# Editing a nanobody against an Htaa domain-containing protein

An arginine stands out in the binding site of this Htaa domain-containing protein. It extends from a helix, offering a positive charge and hydrogen-bond donors beside a surface made largely of nonpolar and small residues. The binder is a nanobody (VHH) of 117 residues. All structures and binding effects described here are computed predictions, not experimental findings.

Target sequence: MQPATASSDPLPPLGLSWAIKRSFLDYIGSLPDGSVSATGGASISAASGFSFSFESSDYDAGRGTGVIRFRGDVRLAGHHGMLLVRLLNPWITFTSGSGVLSISTGDGPDRAAVGFLSPSTPRPVNGSLVWEHVGVVISPEGSELFDGQYAAGQPMDPLTIRITGQDQ

Starting nanobody: QVQLAESGGGLVQPGGSLRLSCSASGGLLSLFTMGWYRQAPGKQRELVASIRPGAGGGTNYADSVKGRFTISRDNVEKRVYLEMNNLKPEDTAVYYCNAFFLSINYWGQGTQVTVSS

Folding the sequences together gives this model.
């Protein structure tokens, strides 16, 4: 335990922490057979939602550009076992301080942009870079991922990123 | 909405055993840290045991119950259990099921456990 006079908050987990969208989780939970799984480098935290492990980064902190890659396979299902949403191996691509969250479509190099990140500058902490509580709005492709339940431009849950200079 | 309902309480002699059950509905139980709390008359509610989400989810116990109580969960059947062994009069309380996710706590109505000869 430490006195609370400085920035001594615990570091977020290495990787991407994101609860996606609370109202969607509530919806899945309302289904008689709603379910979630997190595998392939993803895990579940009651404190922070889904955690996707850090894979690699070519992010340039001086320019605010680059791609951060995460591992994990999060699946949300319901309606008699139907796979409703799959988030596979998210990436965040930064250009000029703007970010795009994308997921793998499962085949080849294709990706779907799920959301757009609010402008954010990372904070260096103990050999890490941390983006805390970054706002996310759903993209048009992201709206289709949720079967049109959320219009493009609607806010999603904020996300948190922690990376190191060493690829995993 | 997450709804929690406890069962399995009752009257038992010192040294006896009880198994509490908590059924959950209306939520993705696999996302939650689940727990049991208890409150005796005139006392503050206290944590008895908790179990985190995920495979191999970690457990935590109050010192007063370590070695005697075991928490477990079944995410498929949406149930949480508290196996209570070697019960003592000091364990007498109302036991509450708790579910925690993203700063929100859900509570059951409680089940009475009375340990008396």
């Amino acid at each position: 335990m430490q006195p609370a006079t400085a920035s001594s908050d615990p570091l977020p987990p290495l990787g991407l922490s994101w609860a996606i969208k609370r109202s969607f989780l509530d919806y899945i939970g309302s289904l008689p057979d709603g379910s979630v799984s997190a595998t392939g480098g993803a895990s579940i935290s009651a404190a922070s939602g889904f955690s996707f492990s850090f894979e690699s980064s070519d992010y340039d902190a001086g320019r605010g550009t680059g791609v951060i890659r995460f591992r994990g396979d999060v699946r949300l299902a319901g309606h008699h076992g139907m796979l409703l949403v799959r988030l596979l191996n998210p990436w965040i691509t930064f250009t000029s301080g703007s970010g795009v969250l994308s997921i793998s479509t499962g085949d080849g190099p294709d990706r779907a942009a799920v959301g757009f990140l609010s402008p954010s500058t990372p904070r260096p902490v103990n050999g890490s870079l941390v983006w805390e509580h970054v706002g996310v709005v759903i993209s048009p492709e992201g709206s289709e991922l949720f079967d049109g339940q959320y219009a493009a431009g609607q806010p999603m849950d904020p996300l948190t990123i922690r990376i190191t200079g060493q690829d995993q | 909405q997450v709804q929690l309902a406890e069962s399995g309480g009752g009257l038992v002699q010192p040294g006896g055993s009880l198994r509490l059950s908590c059924s959950a509905s209306g939520g993705l139980l696999s996302l939650f840290t689940m727990g049991w709390y208890r409150q005796a008359p005139g006392k503050q509610r206290e944590l008895v045991a908790s179990i985190r989400p995920g495979a191999g989810g970690g457990t935590n116990y109050a010192d007063s119950v370590k070695g005697r109580f075991t928490i477990s969960r079944d995410n498929v059947e949406k149930r949480v259990y508290l196996e209570m062994n070697n019960l003592k009069p000091e364990d007498t309380a109302v036991y509450y099921c708790n579910a925690f996710f993203l700063s929100i706590n859900y509570w059951g109505q409680g089940t009475q456990v009375t340990v008396s000869s």

Numbering is sequential along each chain rather than by an antibody scheme. At the start, the binder's CDR1 lays L28 against target I28, G29, S35 and V36, and L31 against target V36, I44 and F50, while its G27 makes a backbone hydrogen bond with target G29. P53 in CDR2 and F100 to L102 in CDR3 gather around target A46, and binder Y106 hydrogen-bonds to the arginine, R22.

A script chooses the edits, all in the binder. Each variant is built from and compared with the parent sequence, meaning the best design so far.

## F to M at position 101

F to M at position 101 is worth a look, because it is predicted to impair binding severely. The parent's ring lies against target L25, A46 and G49. Methionine is hydrophobic too, but flexible and without a flat face, which may be why the variant has no reliable pose.

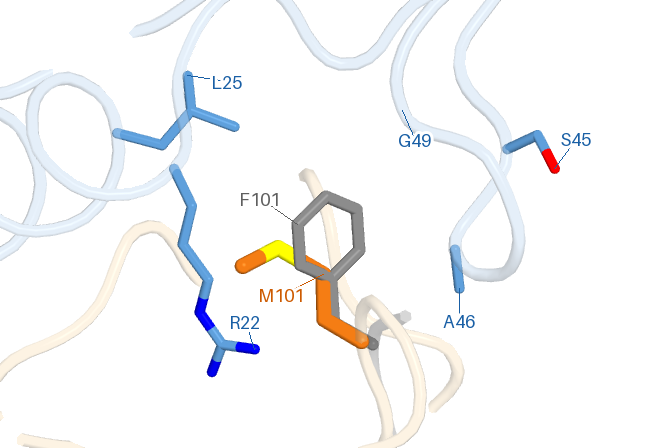
F to M at position 101 near target L25, A46 and G49, with the old side chain gray, the new one orange and target residues blue. Only one of the repeated predictions is pictured each time, with dashes for its possible hydrogen bonds; the text follows the consensus of the predictions, so the two can differ.

## L to M at position 31, P to D at position 53

A paired change, L to M at position 31 with P to D at position 53, greatly weakens predicted binding. Binder L31 and P53 both meet target I44, and the variant cannot be placed confidently. Aspartate brings charge to a nonpolar contact and methionine reshapes another; either could be responsible.

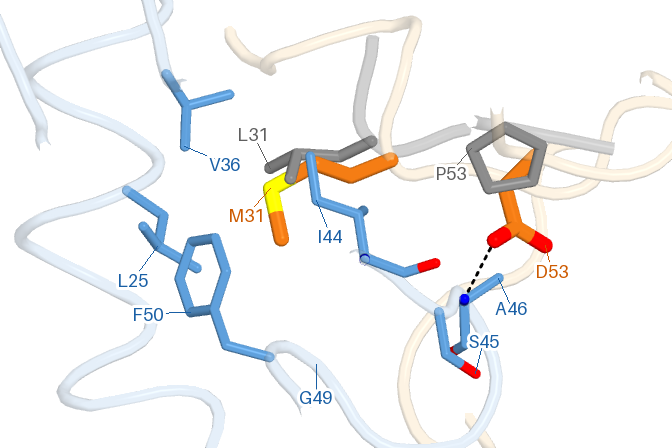
L to M at position 31 and P to D at position 53, near target V36, I44, A46 and F50.

## L to V at position 31, P to W at position 53

With L to V at position 31 and P to W at position 53, predicted binding strength seems far lower than for the parent sequence. No dependable pose emerges. Valine may fall short of target F50, or tryptophan may crowd target I44 and A46.

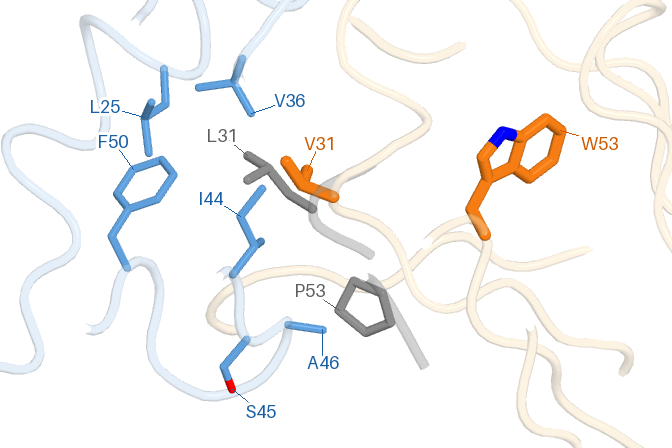
L to V at position 31 and P to W at position 53, beside target I44, A46 and F50.

## F to T at position 101

For the variant with F to T at position 101, predicted affinity declines steeply. The model finds no convincing complex. Small, polar threonine probably cannot cover target L25, A46 and G49 as the ring does.

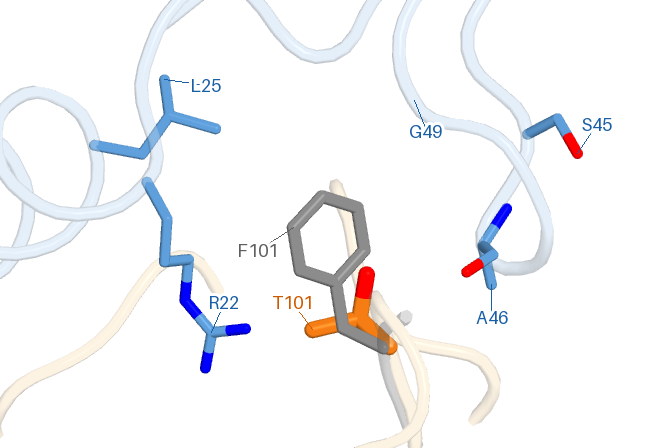
F to T at position 101, laid onto the parent's pose near target L25, A46 and G49.

## R to E at position 52

R to E at position 52 merits attention, because it improves predicted binding. Neither side chain at this CDR2 position touches the target consistently, so contacts do not explain the gain. The charge reversal might act on loop shape or on longer-range electrostatics. E52 joins the parent sequence.

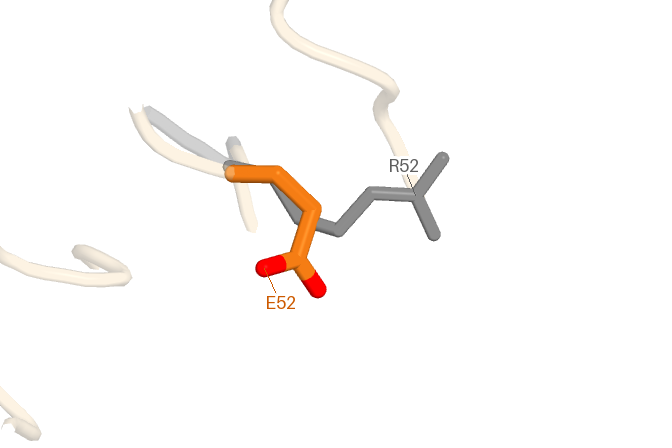
R to E at position 52, with no target residue close enough to be drawn.

## F to Y at position 32, P to A at position 53

Edits in CDR1 and CDR2, F to Y at position 32 and P to A at position 53, strengthen modelled binding. Y32 only grazes target A46, as F32 does. A53 keeps proline's contact with A46 but gives up target I44. Elsewhere, binder L102 now rests against target R22 and hydrogen-bonds to it through its backbone. The loops may settle differently, though neither edit can be credited alone. Both are carried forward.

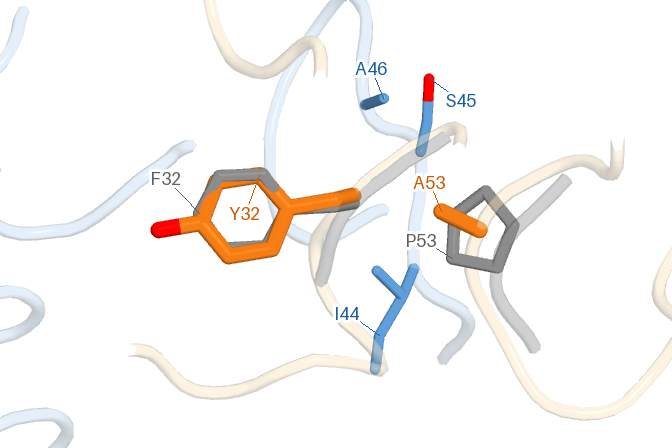
F to Y at position 32 and P to A at position 53, near target I44, S45 and A46.

## L to I at position 31

Predicted binding strength with L to I at position 31 seems level with the parent sequence. Leucine now contacts target L25, I44 and F50, whereas isoleucine keeps only I44. An aliphatic side chain of the same size apparently suffices despite the lost contacts. The parent retains L31.

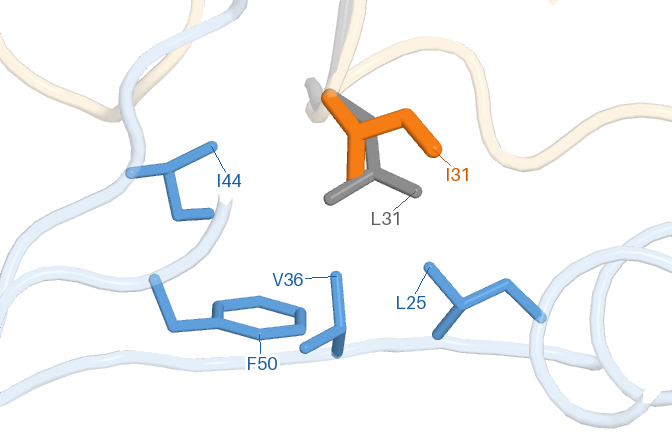
L to I at position 31, among target L25, V36, I44 and F50.

## T to D at position 33, L to F at position 102

For the variant with T to D at position 33 and L to F at position 102, computed affinity falls sharply. In the parent, T33 skims target A46, while L102 fits against target A19, R22 and S48 and makes backbone hydrogen bonds with R22 and A46. The variant's pose is uncertain. A bulkier ring or a new charge near A46 could each disturb this arrangement.

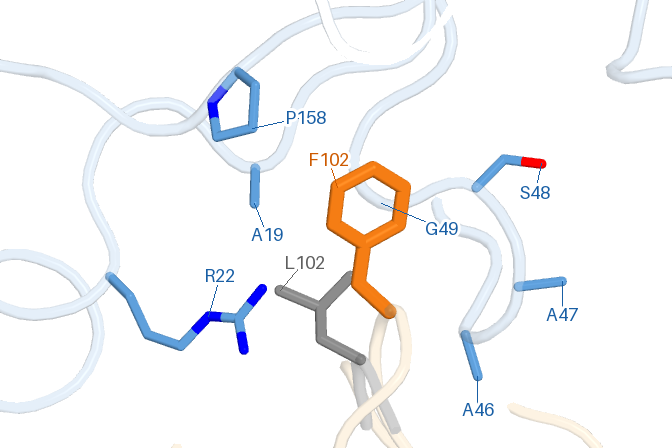
L to F at position 102, near target A19, R22, A46 and S48.

## S to Y at position 30, G to V at position 54

S to Y at position 30 with G to V at position 54 deserves a look, because the pair badly impairs predicted binding. Binder S30 lightly touches target V36 and I44, and G54 brushes I44. With both enlarged, no trustworthy pose is found. Tyrosine may be too large, or CDR2 may need glycine's backbone freedom.

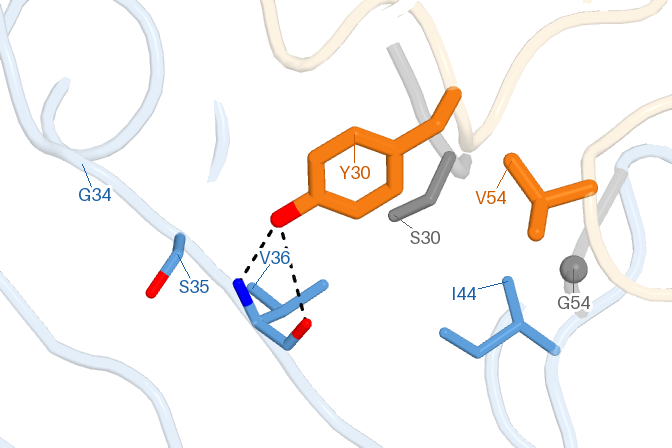
S to Y at position 30 and G to V at position 54, near target V36 and I44.

## I to V at position 104

A trim in CDR3, I to V at position 104, leaves predicted binding essentially as it is. Isoleucine leans on target R22, and the shorter valine scarcely reaches it, suggesting that this contact contributes little. The parent keeps I104.

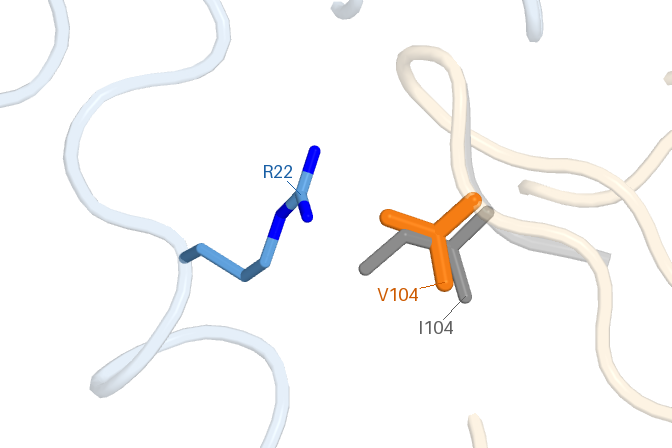
I to V at position 104, beside target R22.

## L to I at position 31, F to I at position 101

With L to I at position 31 and F to I at position 101, modelled binding seems much weaker than for the parent sequence. I31 holds target L25 and I44 but loses F50. I101 merely brushes target R22 and A46, giving up F101's packing and its backbone hydrogen bond to R22. Binder L102 also releases R22. Since I31 alone is tolerated, losing the ring is the likelier cause.

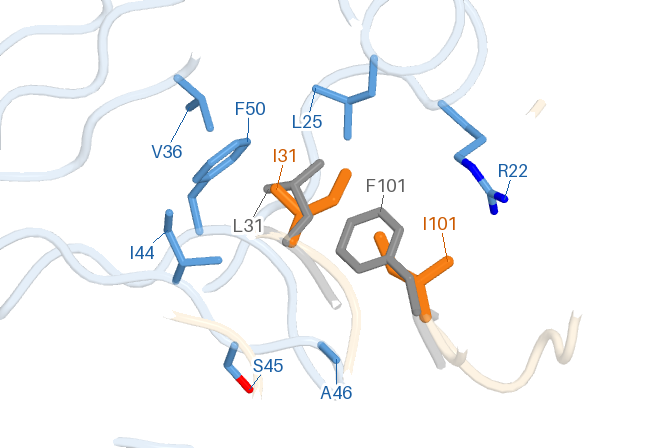
L to I at position 31 and F to I at position 101, near target R22, L25, I44 and A46.

## F to P at position 100

For the variant with F to P at position 100, expected affinity drops substantially. Phenylalanine sits against target A46, which proline hardly touches, and binder L102 loses its packing and hydrogen bond with target R22. Proline restricts the backbone and lacks an amide hydrogen, so it plausibly distorts CDR3 as well as removing a ring.

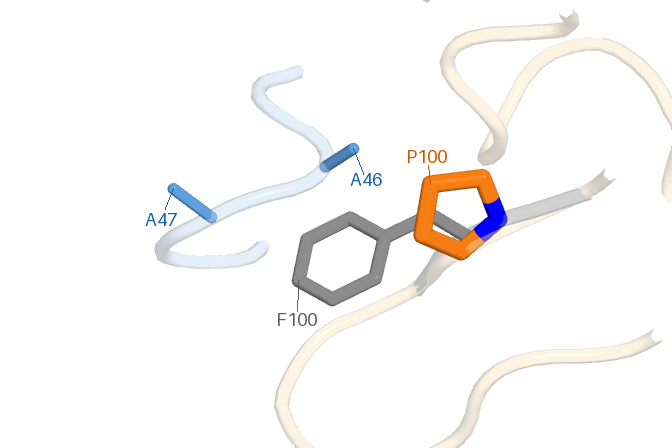
F to P at position 100, near target A46 and A47.

## L to Y at position 31, L to P at position 102

L to Y at position 31 with L to P at position 102 is worth examining, because it severely impairs computed binding. The variant has no credible placement. Tyrosine adds bulk and a hydroxyl at nonpolar target L25, I44 and F50, while proline could disrupt the backbone pairing with target A46. Their effects cannot be separated.

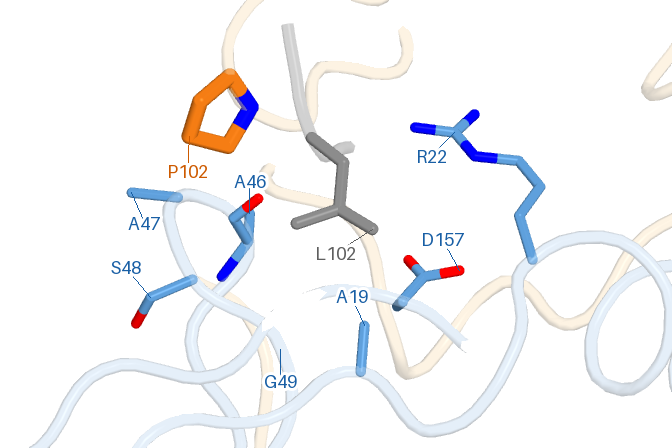
L to P at position 102, laid onto the parent's pose near target A19, R22, A46 and S48.

## Y to G at position 32, F to L at position 101

Two aromatic replacements, Y to G at position 32 and F to L at position 101, greatly weaken predicted binding. G32 still grazes target A46. L101 does no more than that, losing the contacts with target R22, L25 and G49.

The interface also shifts. Binder F100 gains target A47, and S103 hydrogen-bonds to the backbones of target A46 and A47, but binder L28, A53 and L102 lose target S35, A46 and S48 respectively. The new bonds evidently do not compensate. The result fits a need for F101, although glycine may also loosen CDR1.

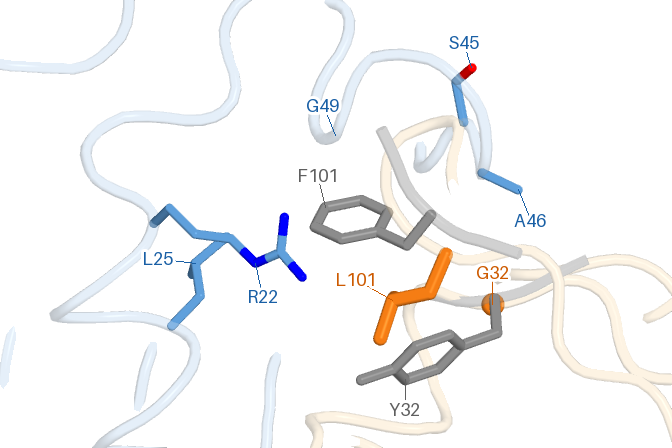
Y to G at position 32 and F to L at position 101, near target R22, L25, A46 and G49.

## L to A at position 31, L to Y at position 102

Predicted binding strength with L to A at position 31 and L to Y at position 102 seems far below that of the parent sequence. The pose is unresolved. Alanine could leave a gap at target L25, I44 and F50, and tyrosine could overfill the space by target A19, R22 and S48.

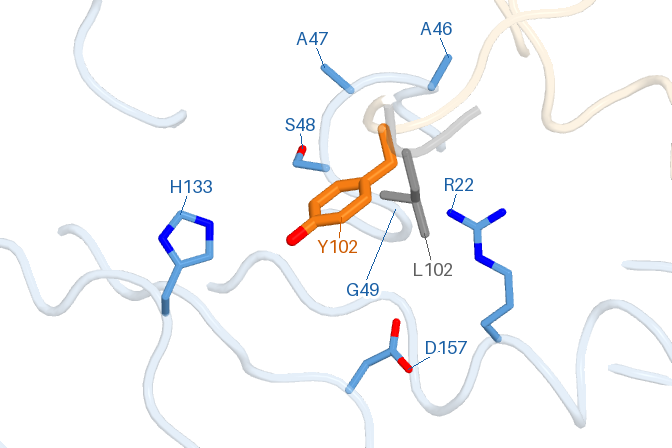
L to Y at position 102, laid onto the parent's pose near target R22, A46 and S48.

## L to I at position 31, Y to L at position 106

For the variant with L to I at position 31 and Y to L at position 106, modelled affinity declines steeply. I31 again keeps only target I44. The parent's Y106 by now only brushes target R22; leucine makes no lasting contact, and binder L102 loses its hydrogen bond to R22. With I31 tolerated alone, suspicion falls on position 106, where tyrosine may help support CDR3.

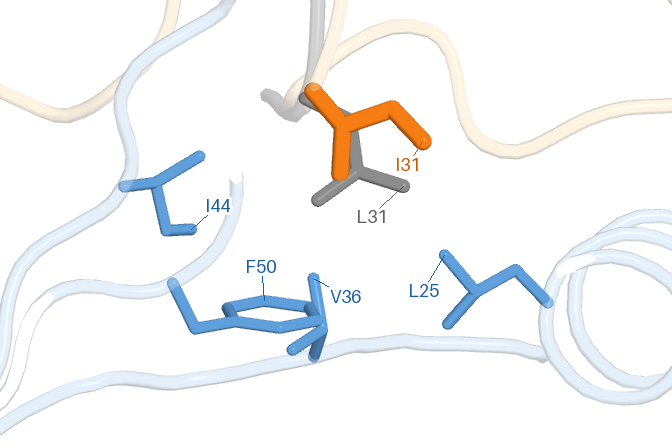
L to I at position 31, shown with target L25, V36, I44 and F50.

## L to F at position 31

L to F at position 31 repays study, because it is predicted to impair binding heavily. The ring keeps leucine's contacts with target L25, I44 and F50 and adds V36, so the contacts alone do not explain the loss. A larger, rigid side chain may fit this patch only with strain.

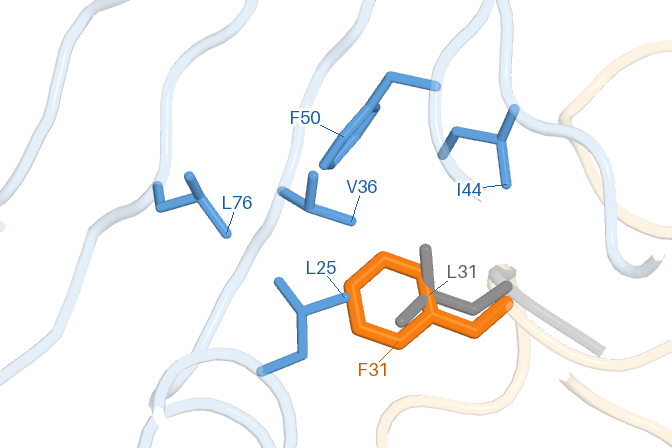
L to F at position 31, among target L25, V36, I44, F50 and L76.

## S to L at position 30, S to G at position 103

Two serine replacements, S to L at position 30 and S to G at position 103, strengthen predicted binding. Leucine lies against target V36 and I44, which serine only skims. Position 103 has no persistent target contact before or after. Added nonpolar burial is the natural explanation, but glycine could also ease the CDR3 turn. Both edits are kept.

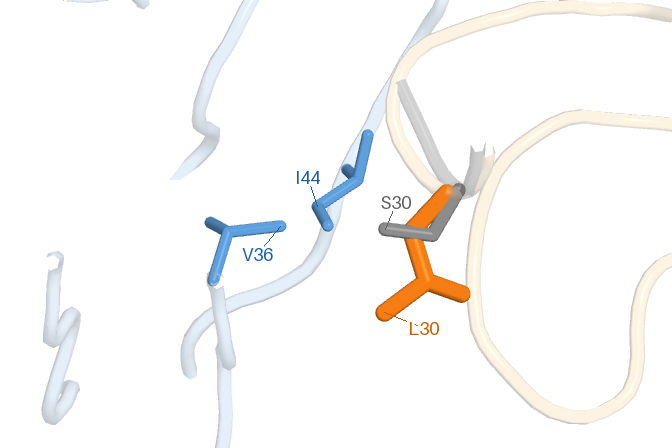
S to L at position 30, beside target V36 and I44.

## The resulting design

The best design carries L30, Y32, E52, A53 and G103. It is predicted to bind far better than the starting nanobody, with a confidently modelled interface.

Final sequence: QVQLAESGGGLVQPGGSLRLSCSASGGLLLLYTMGWYRQAPGKQRELVASIEAGAGGGTNYADSVKGRFTISRDNVEKRVYLEMNNLKPEDTAVYYCNAFFLGINYWGQGTQVTVSS

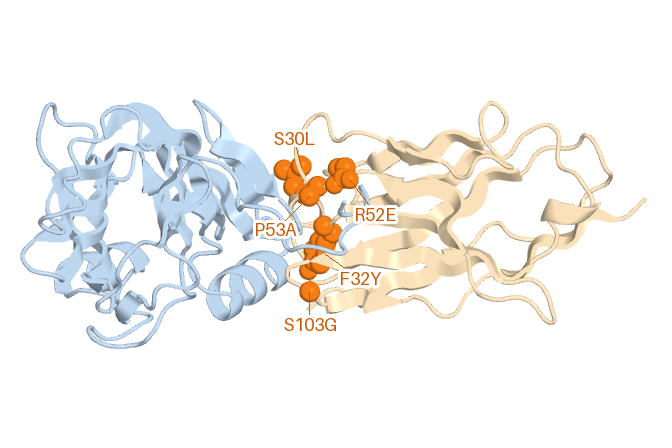
The final complex, with the target pale blue, the binder pale orange and side chains that differ from the start as orange spheres.

## What this target wants from a binder

The predictions favor aliphatic CDR1 side chains over the target's nonpolar patch. Binder L28 covers target I28, G29, S35 and V36, next to the backbone bond from binder G27, though neither position is varied here. L30 covers target V36 and I44, and L31 reaches target L25, V36, I44 and F50. Position 31 accepts isoleucine but not phenylalanine.

In CDR3, they favor F100 against target A46 and F101 across target L25, A46 and G49, with L102 against target A19, R22 and S48 and its backbone paired with A46. Y106 appears worth retaining, while position 104 tolerates valine. In CDR2, glutamate is preferred to arginine at position 52, and A53, introduced with Y32, is enough to contact target A46.

The predictions argue against nonaromatic replacements for F101 and against proline at position 100. Rings or proline at position 102, aspartate at 33 or 53, tryptophan at 53, tyrosine at 30 and valine at 54 also warrant caution, although each fares poorly only in a paired edit.